A nanobody against a phospholipase/carboxylesterase/thioesterase domain

A tyrosine on a loop of the target draws the nanobody's CDR1 and CDR2 around it, offering both a ring to lean on and hydrogen bonds. It belongs to a phospholipase/carboxylesterase/thioesterase domain-containing protein from a Planctomycetota bacterium. All structures and outcomes described here are computed predictions, and none has been measured.

The target sequence is MLIYEVVPPKRRPRHETAFHCLVLHGLGDSMAGWMPAAPLFDLPELGWVFANAPDEYYGGYSWFELGERMYPDAAGVHRSRAELEETIDHLLGELAIPSERLFVLGFSQGCLMALELALRGPRVFAGVVAISGWVHGIEDYPAQFGAAAPEQHVLMTHGLLDPMLPIDVVRPQAAALKQLGLDLEWREYRKDHGLDPAMEVGDVRRWLNQRMAGALPKPDPLAT

The starting nanobody is QVQLVESGGRLVQTGGSLRLSCAASGDTVNTYFLGWFRQAPGKEREFVAAITPDGKKTYYADSVAGRFTISRDNAKNTVALQMNSLKPEDTAIYYCAAWRGGGFFGSPDYWGQGTQVTVSS

Backbone model:
Amino acid sequence: MLIYEVVPPKRRPRHETAFHCLVLHGLGDSMAGWMPAAPLFDLPELGWVFANAPDEYYGGYSWFELGERMYPDAAGVHRSRAELEETIDHLLGELAIPSERLFVLGFSQGCLMALELALRGPRVFAGVVAISGWVHGIEDYPAQFGAAAPEQHVLMTHGLLDPMLPIDVVRPQAAALKQLGLDLEWREYRKDHGLDPAMEVGDVRRWLNQRMAGALPKPDPLAT
Amino acid sequence: QVQLVESGGRLVQTGGSLRLSCAASGDTVNTYFLGWFRQAPGKEREFVAAITPDGKKTYYADSVAGRFTISRDNAKNTVALQMNSLKPEDTAIYYCAAWRGGGFFGSPDYWGQGTQVTVSS
Repeated sequence: MLIYEVVPPKRRPRHETAFHCLVLHGLGDSMAGWMPAAPLFDLPELGWVFANAPDEYYGGYSWFELGERMYPDAAGVHRSRAELEETIDHLLGELAIPSERLFVLGFSQGCLMALELALRGPRVFAGVVAISGWVHGIEDYPAQFGAAAPEQHVLMTHGLLDPMLPIDVVRPQAAALKQLGLDLEWREYRKDHGLDPAMEVGDVRRWLNQRMAGALPKPDPLAT
Repeated sequence: QVQLVESGGRLVQTGGSLRLSCAASGDTVNTYFLGWFRQAPGKEREFVAAITPDGKKTYYADSVAGRFTISRDNAKNTVALQMNSLKPEDTAIYYCAAWRGGGFFGSPDYWGQGTQVTVSS
């Protein structure tokens, strides 16, 4: 089970179960490095959860090993997904929420892991935000889709100027997932690998709000 | 604070070799990932190579793997790029870069001013 920190929502939502967002950091980063995302996104009704990846990596943490050509170690990806699934079980119990009230937001390596959870795992999330990453084993789909994959809602974002993960490599992967029927929204920004604090953050904030609003219970029209 | 100064860029013939060097200064430079990026005329900047703080792991873009070798000397606070079997498409301004902590696949924290490499046919 991974180490994580919960930051409760600043404002109690009208419904009794608050949404939370689980944040998965990039290679060599940490939960502490990403905790500024909470005030940056400025979503006072949203709780936040920040996790450290399982492996130490030069003062931070890593989800999986990369070879010299930067290809993911498939066994490492699989082990980290299993650790995340165990961690999410504990987290959902702690928060007393269903997985449909949990967003997953991943950056870089964490983006790959967020997509692994969404596409191969059993849980339907509130939504998945996949930032500046890539898809592991795109050729495995649709055969390896988990039962929850058709019900996911994905926002996938990338930088036109990303020198680490060239958009010409990642854009076709996103297009392939859309062609397989996934509810995946793809957005491009004039940015490098990092998170753009203006346009991208604003769009992610709006997308998360729209997902939360659409999931709220509606009045029963027959209950008068 | 880190400062990075590249050297060694010049004109070379196709098939030739060239070694770039980057002098890194700062009290904690040995805790940084160091690497090289390049920008060809009219193209976007691209990743070339990176090396971990302890020098034990190296990473290369597919376009240079097997031809380029990154190394570092923590006693001298230098990072080098040995470029072999040079091609005209390797023509670019080469930039030294540094990351600390979670920045390896993020934007580098520090950049050098660049050194021009030109590979003639």

Residues are numbered sequentially along each chain, without an antibody scheme. The tyrosine is target Y58, surrounded by binder F33, T52, P53 and D54. Binder F37 and F47, in the framework, cover target M164, while CDR3 reaches a largely nonpolar patch formed by target L27, L66, M70 and M164.

D54N, in CDR2, is predicted to impair binding relative to the starting design. Like the aspartate, the asparagine rests against target Y58 and hydrogen-bonds to it. The mutation removes a negative charge, but the contacts do not explain the loss.

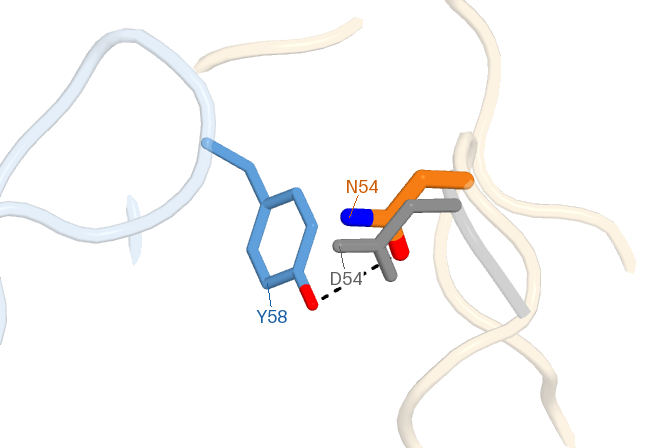
D54N beside target Y58, with the old side chain in gray, the new one in orange and the target in blue. The close-ups each come from a single predicted structure, whose polar contacts are dashed; a bond that most other predictions lack is treated as absent in the text.

F105Y, in CDR3, makes predicted binding stronger. The phenylalanine lies against target L27, L66, M70 and M164, with a backbone hydrogen bond to H193, whereas the tyrosine sits against L27 and H193. Binder F104 takes over target M70 and M164, and binder D62 gains a salt bridge to target R69. The benefit may come from this rearrangement more than from the added hydroxyl itself. This design becomes the running best.

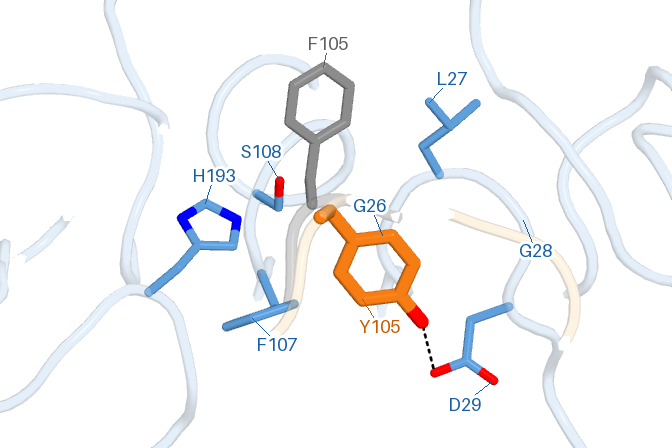
F105Y among target L27, G28, S108 and H193.

With D54I+F104Q, the modelled interaction gets much weaker. The mutations remove the carboxylate that hydrogen-bonds to target Y58 and the ring that covers target L27, M70 and M164. A polar glutamine plausibly suits that greasy surface poorly, but the binder cannot be placed reliably, and neither mutation can be blamed alone.

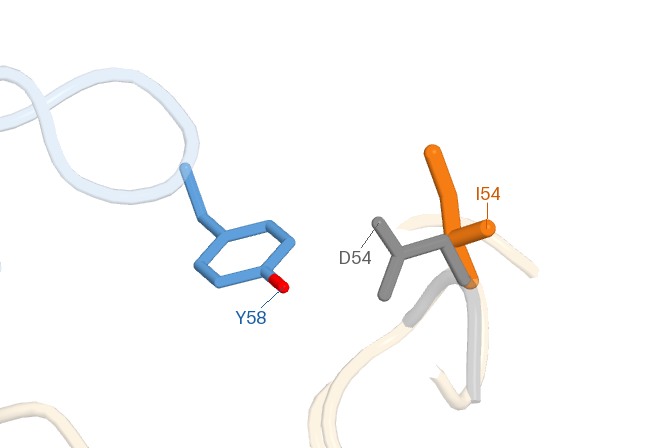
D54I near target Y58, with the variant laid onto the earlier design's pose.

Y105W is computed to be favorable. Where the tyrosine meets target L27 and H193, the tryptophan gives up L27, keeps H193 and spreads across L66, M70, W134, M164 and L165. The broader indole probably buries more of this nonpolar surface. W105 passes into the running best.

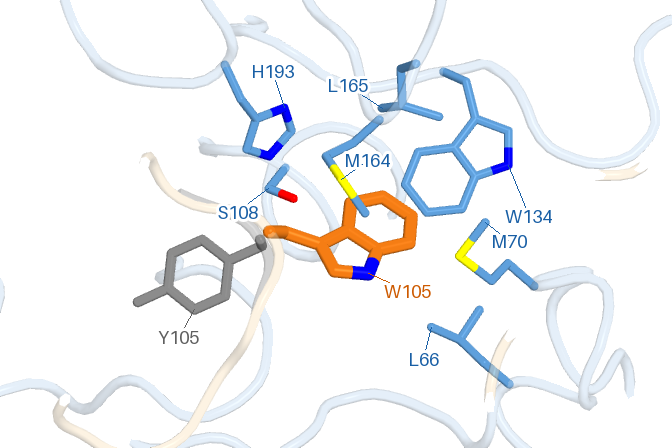
Y105W with target L66, M70, W134, M164, L165 and H193.

T58K+W105L is predicted to improve binding. In CDR2, the threonine's hydrogen bond to target E68 gives way to a lysine that only grazes it. In CDR3, leucine covers less than tryptophan, touching target L27, L66 and H193, but the backbone hydrogen bond to H193 returns, and binder F104 gains contact with target L27. A smaller side chain may let the loop settle better, although the effects of the two mutations cannot be separated. Both are carried forward.

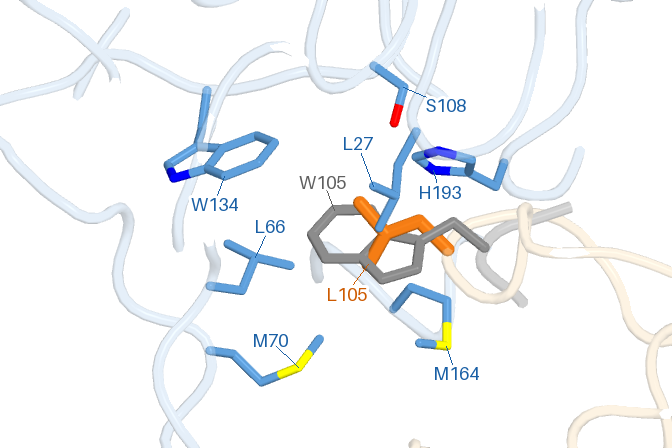
W105L with target L27, L66, M70 and H193.

For G101A+F104Y, both in CDR3, predicted binding is weaker than for the running best. The alanine touches target G28, where the glycine has no lasting partner. Binder residue 104 leaves target L27, M70 and M164 for W34, A37, L40 and L195, pairing its backbone with that of L195. This suggests a shifted pose whose new contacts do not repay the loss of the old ones.

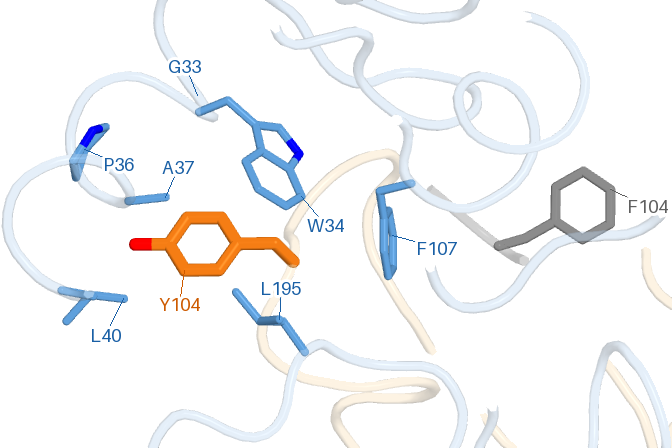
F104Y near target W34, A37, L40 and L195, with the old binder laid onto the new pose.

T52R+G102V is computed to be strongly unfavorable. The arginine loses the threonine's hydrogen bond to target Y58, though it lies along Y57 and Y58 and forms a salt bridge with target E65. Binder K57 also gains a hydrogen bond to the backbone of target L66. In CDR3, the valine, like the glycine, merely skims the target. These contacts do not account for so large a loss, and added bulk at either position is one possible cause.

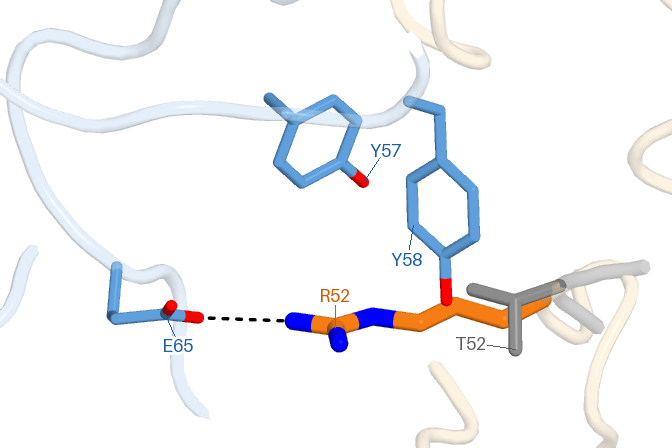
T52R beside target Y57, Y58 and E65.

Y59T+F104G is predicted to impair binding severely, and no dependable pose emerges. In the running best, binder Y59 of CDR2 hydrogen-bonds to target Y57 and covers L66 and M70, while binder F104 covers target L27, M70 and M164. Removing both rings probably strips much of the cover from this patch.

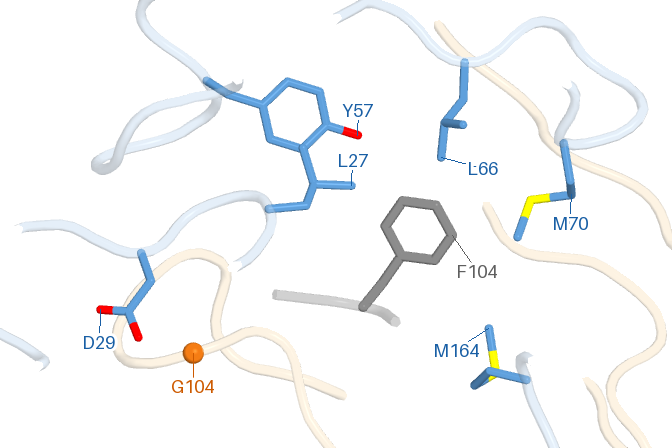
F104G near target L27, M70 and M164, with the variant superposed on the earlier design's pose.

K57H, in CDR2, makes the modelled interaction much weaker. The lysine forms a salt bridge with target E65, while the histidine design has no trustworthy placement. Histidine is shorter and mostly uncharged at neutral pH, so this single mutation suggests that the position needs reach, positive charge or both.

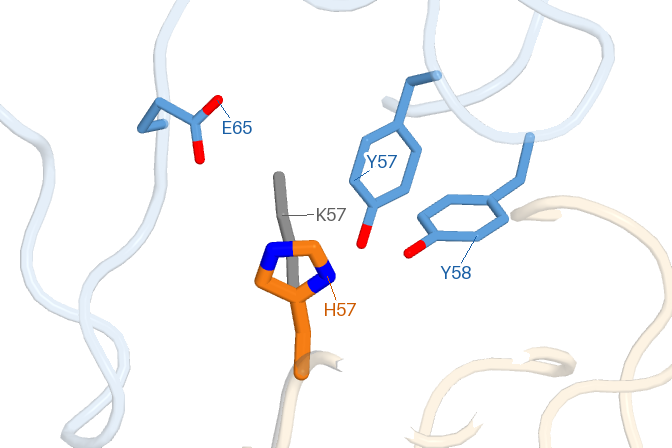
K57H near target Y57, Y58 and E65, with the variant laid onto the earlier design's pose.

With F33Q, in CDR1, predicted binding is weaker. The phenyl ring rests against target Y57 and Y58, whereas the glutamine offers a hydrogen bond to Y57. That bond seems a poor exchange for contact between aromatic rings, even though binder F104 now also reaches target L66.

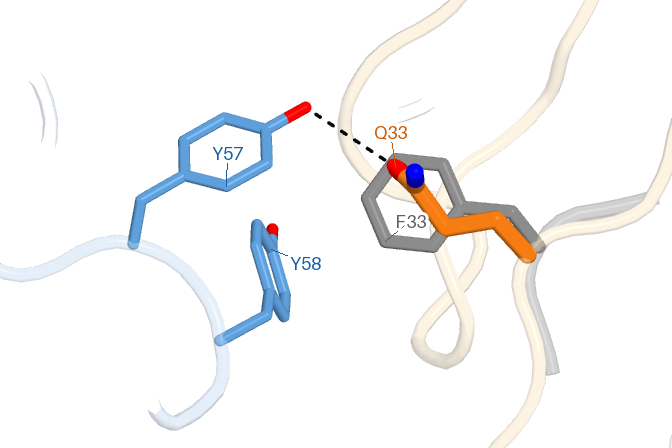
F33Q beside target Y57 and Y58.

G106R, in CDR3, leaves predicted binding about the same. Glycine and arginine alike only brush target M164 and H193, so the long side chain apparently finds room but no useful partner. The mutation is not kept.

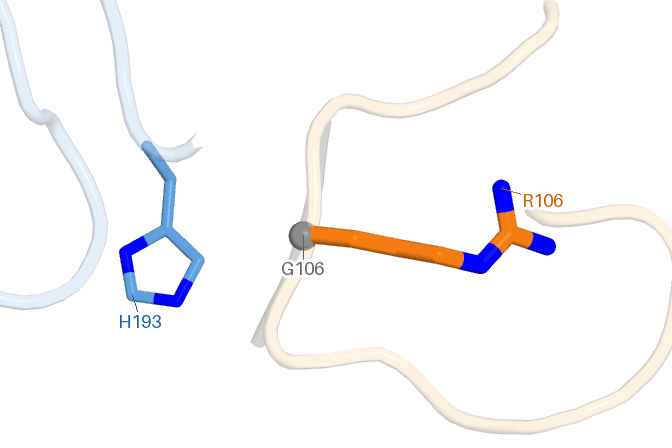
G106R beside target H193.

T52I+G103R is computed to be roughly neutral. The isoleucine stays against target Y58 without the threonine's hydrogen bond, and binder D54 loses its hold on that tyrosine. In CDR3, the arginine lies against target G28 and D29, where the glycine makes only glancing contact, and binder G102 gains a backbone hydrogen bond with target Y58. Gains and losses may cancel, and the running best stands.

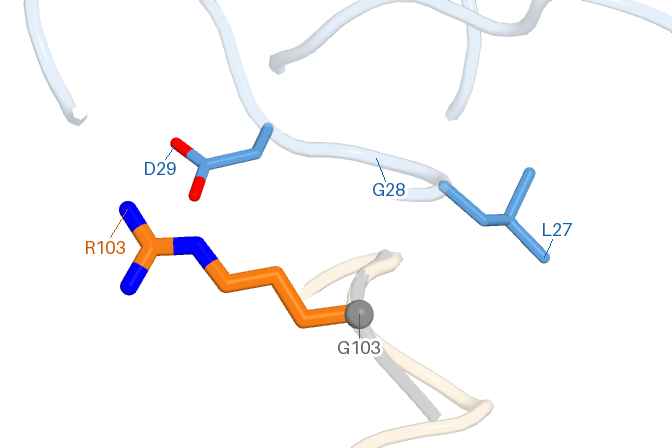
G103R with target L27, G28 and D29.

For Y59V+S107Y, predicted binding is far weaker, and the binder's position becomes uncertain. Valine cannot supply the tyrosine's hydrogen bond to target Y57 and has less reach toward L66 and M70. In CDR3, a bulky ring replaces the serine that hydrogen-bonds to target D192. Either change, or both, could be responsible.

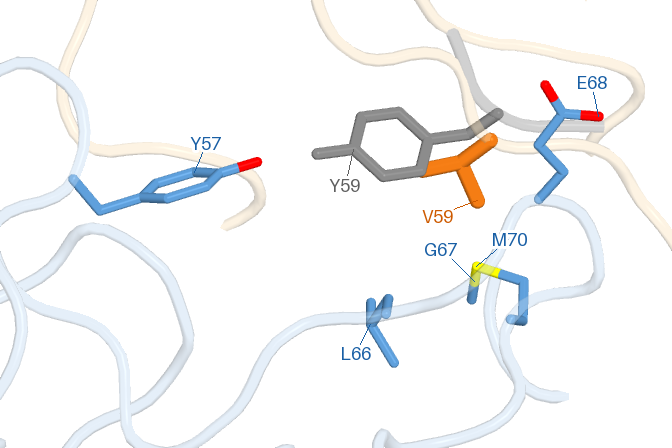
Y59V with target Y57, L66 and M70.

Y59H+G102T leaves the modelled interaction essentially unchanged. The histidine keeps the tyrosine's contact with target L66 and M70, and hydrogen-bonds to the backbone of target G67 instead of to Y57. The threonine turns the glycine's faint contacts into firmer ones with target G28, Y58 and G59, including a hydrogen bond to the G28 backbone. A ring at binder position 59 may be what matters, though the threonine could be masking a cost. Neither mutation is retained.

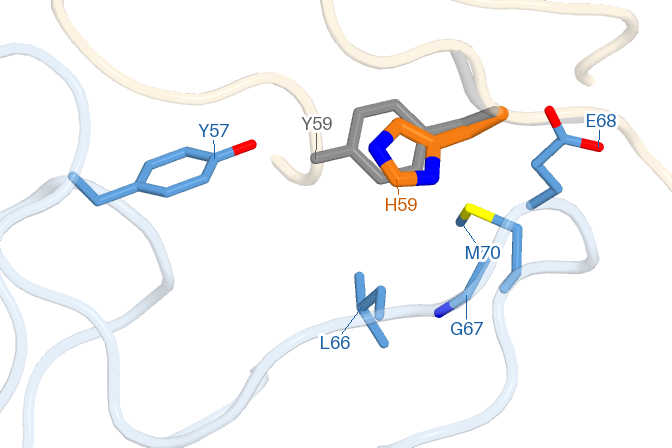
Y59H with target Y57, L66, G67 and M70.

F33S is predicted to impair binding greatly. The serine makes no lasting contact, leaving target Y57 and Y58 without the phenyl ring. The loss exceeds that with glutamine, which still reaches Y57, suggesting that this position has to span the gap to the two tyrosines.

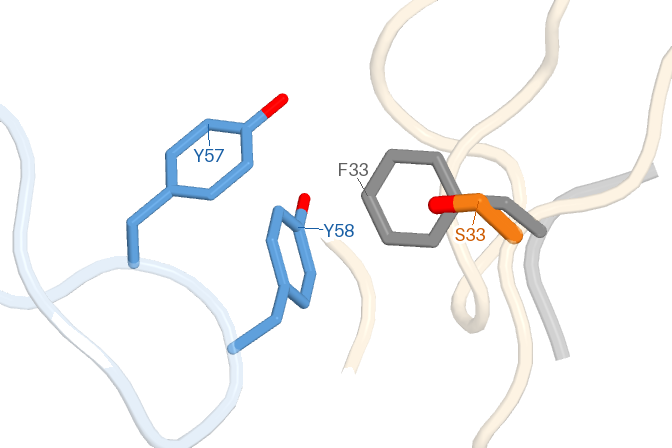
F33S beside target Y57 and Y58.

The best design overall comes from T58K+W105L. It differs from the start by T58K+F105L, has a confidently modelled interface, and is predicted to bind far more strongly.

Its sequence is QVQLVESGGRLVQTGGSLRLSCAASGDTVNTYFLGWFRQAPGKEREFVAAITPDGKKKYYADSVAGRFTISRDNAKNTVALQMNSLKPEDTAIYYCAAWRGGGFLGSPDYWGQGTQVTVSS

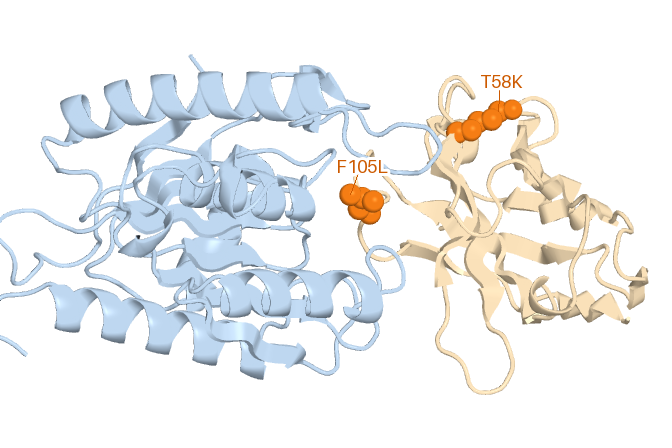
The final complex, with the target in pale blue, the binder in pale orange and the side chains that differ from the start as orange spheres.

Against this target, the predictions favor an aromatic ring at binder position 33 for target Y57 and Y58, and a long, positive side chain at binder 57 for target E65. They also appear to favor a hydrogen-bonding ring at binder 59 for target L66 and M70, and phenylalanine at binder 104 for target L27, M70 and M164, though that evidence comes from paired mutations. At binder 105, beside target H193, tryptophan is preferred to tyrosine and tyrosine to phenylalanine, while leucine does best in company with binder K58. Aspartate is preferred to asparagine at binder 54. The framework contacts around target P163 and M164 persist but are untested.

The predictions disfavor small or polar replacements for binder F33 and histidine in place of K57, as well as designs that remove the rings at 59 or 104 or combine arginine at 52 with valine at 102. A new hydrogen bond or salt bridge does not by itself signal stronger predicted binding, and has to be weighed against the contacts it displaces.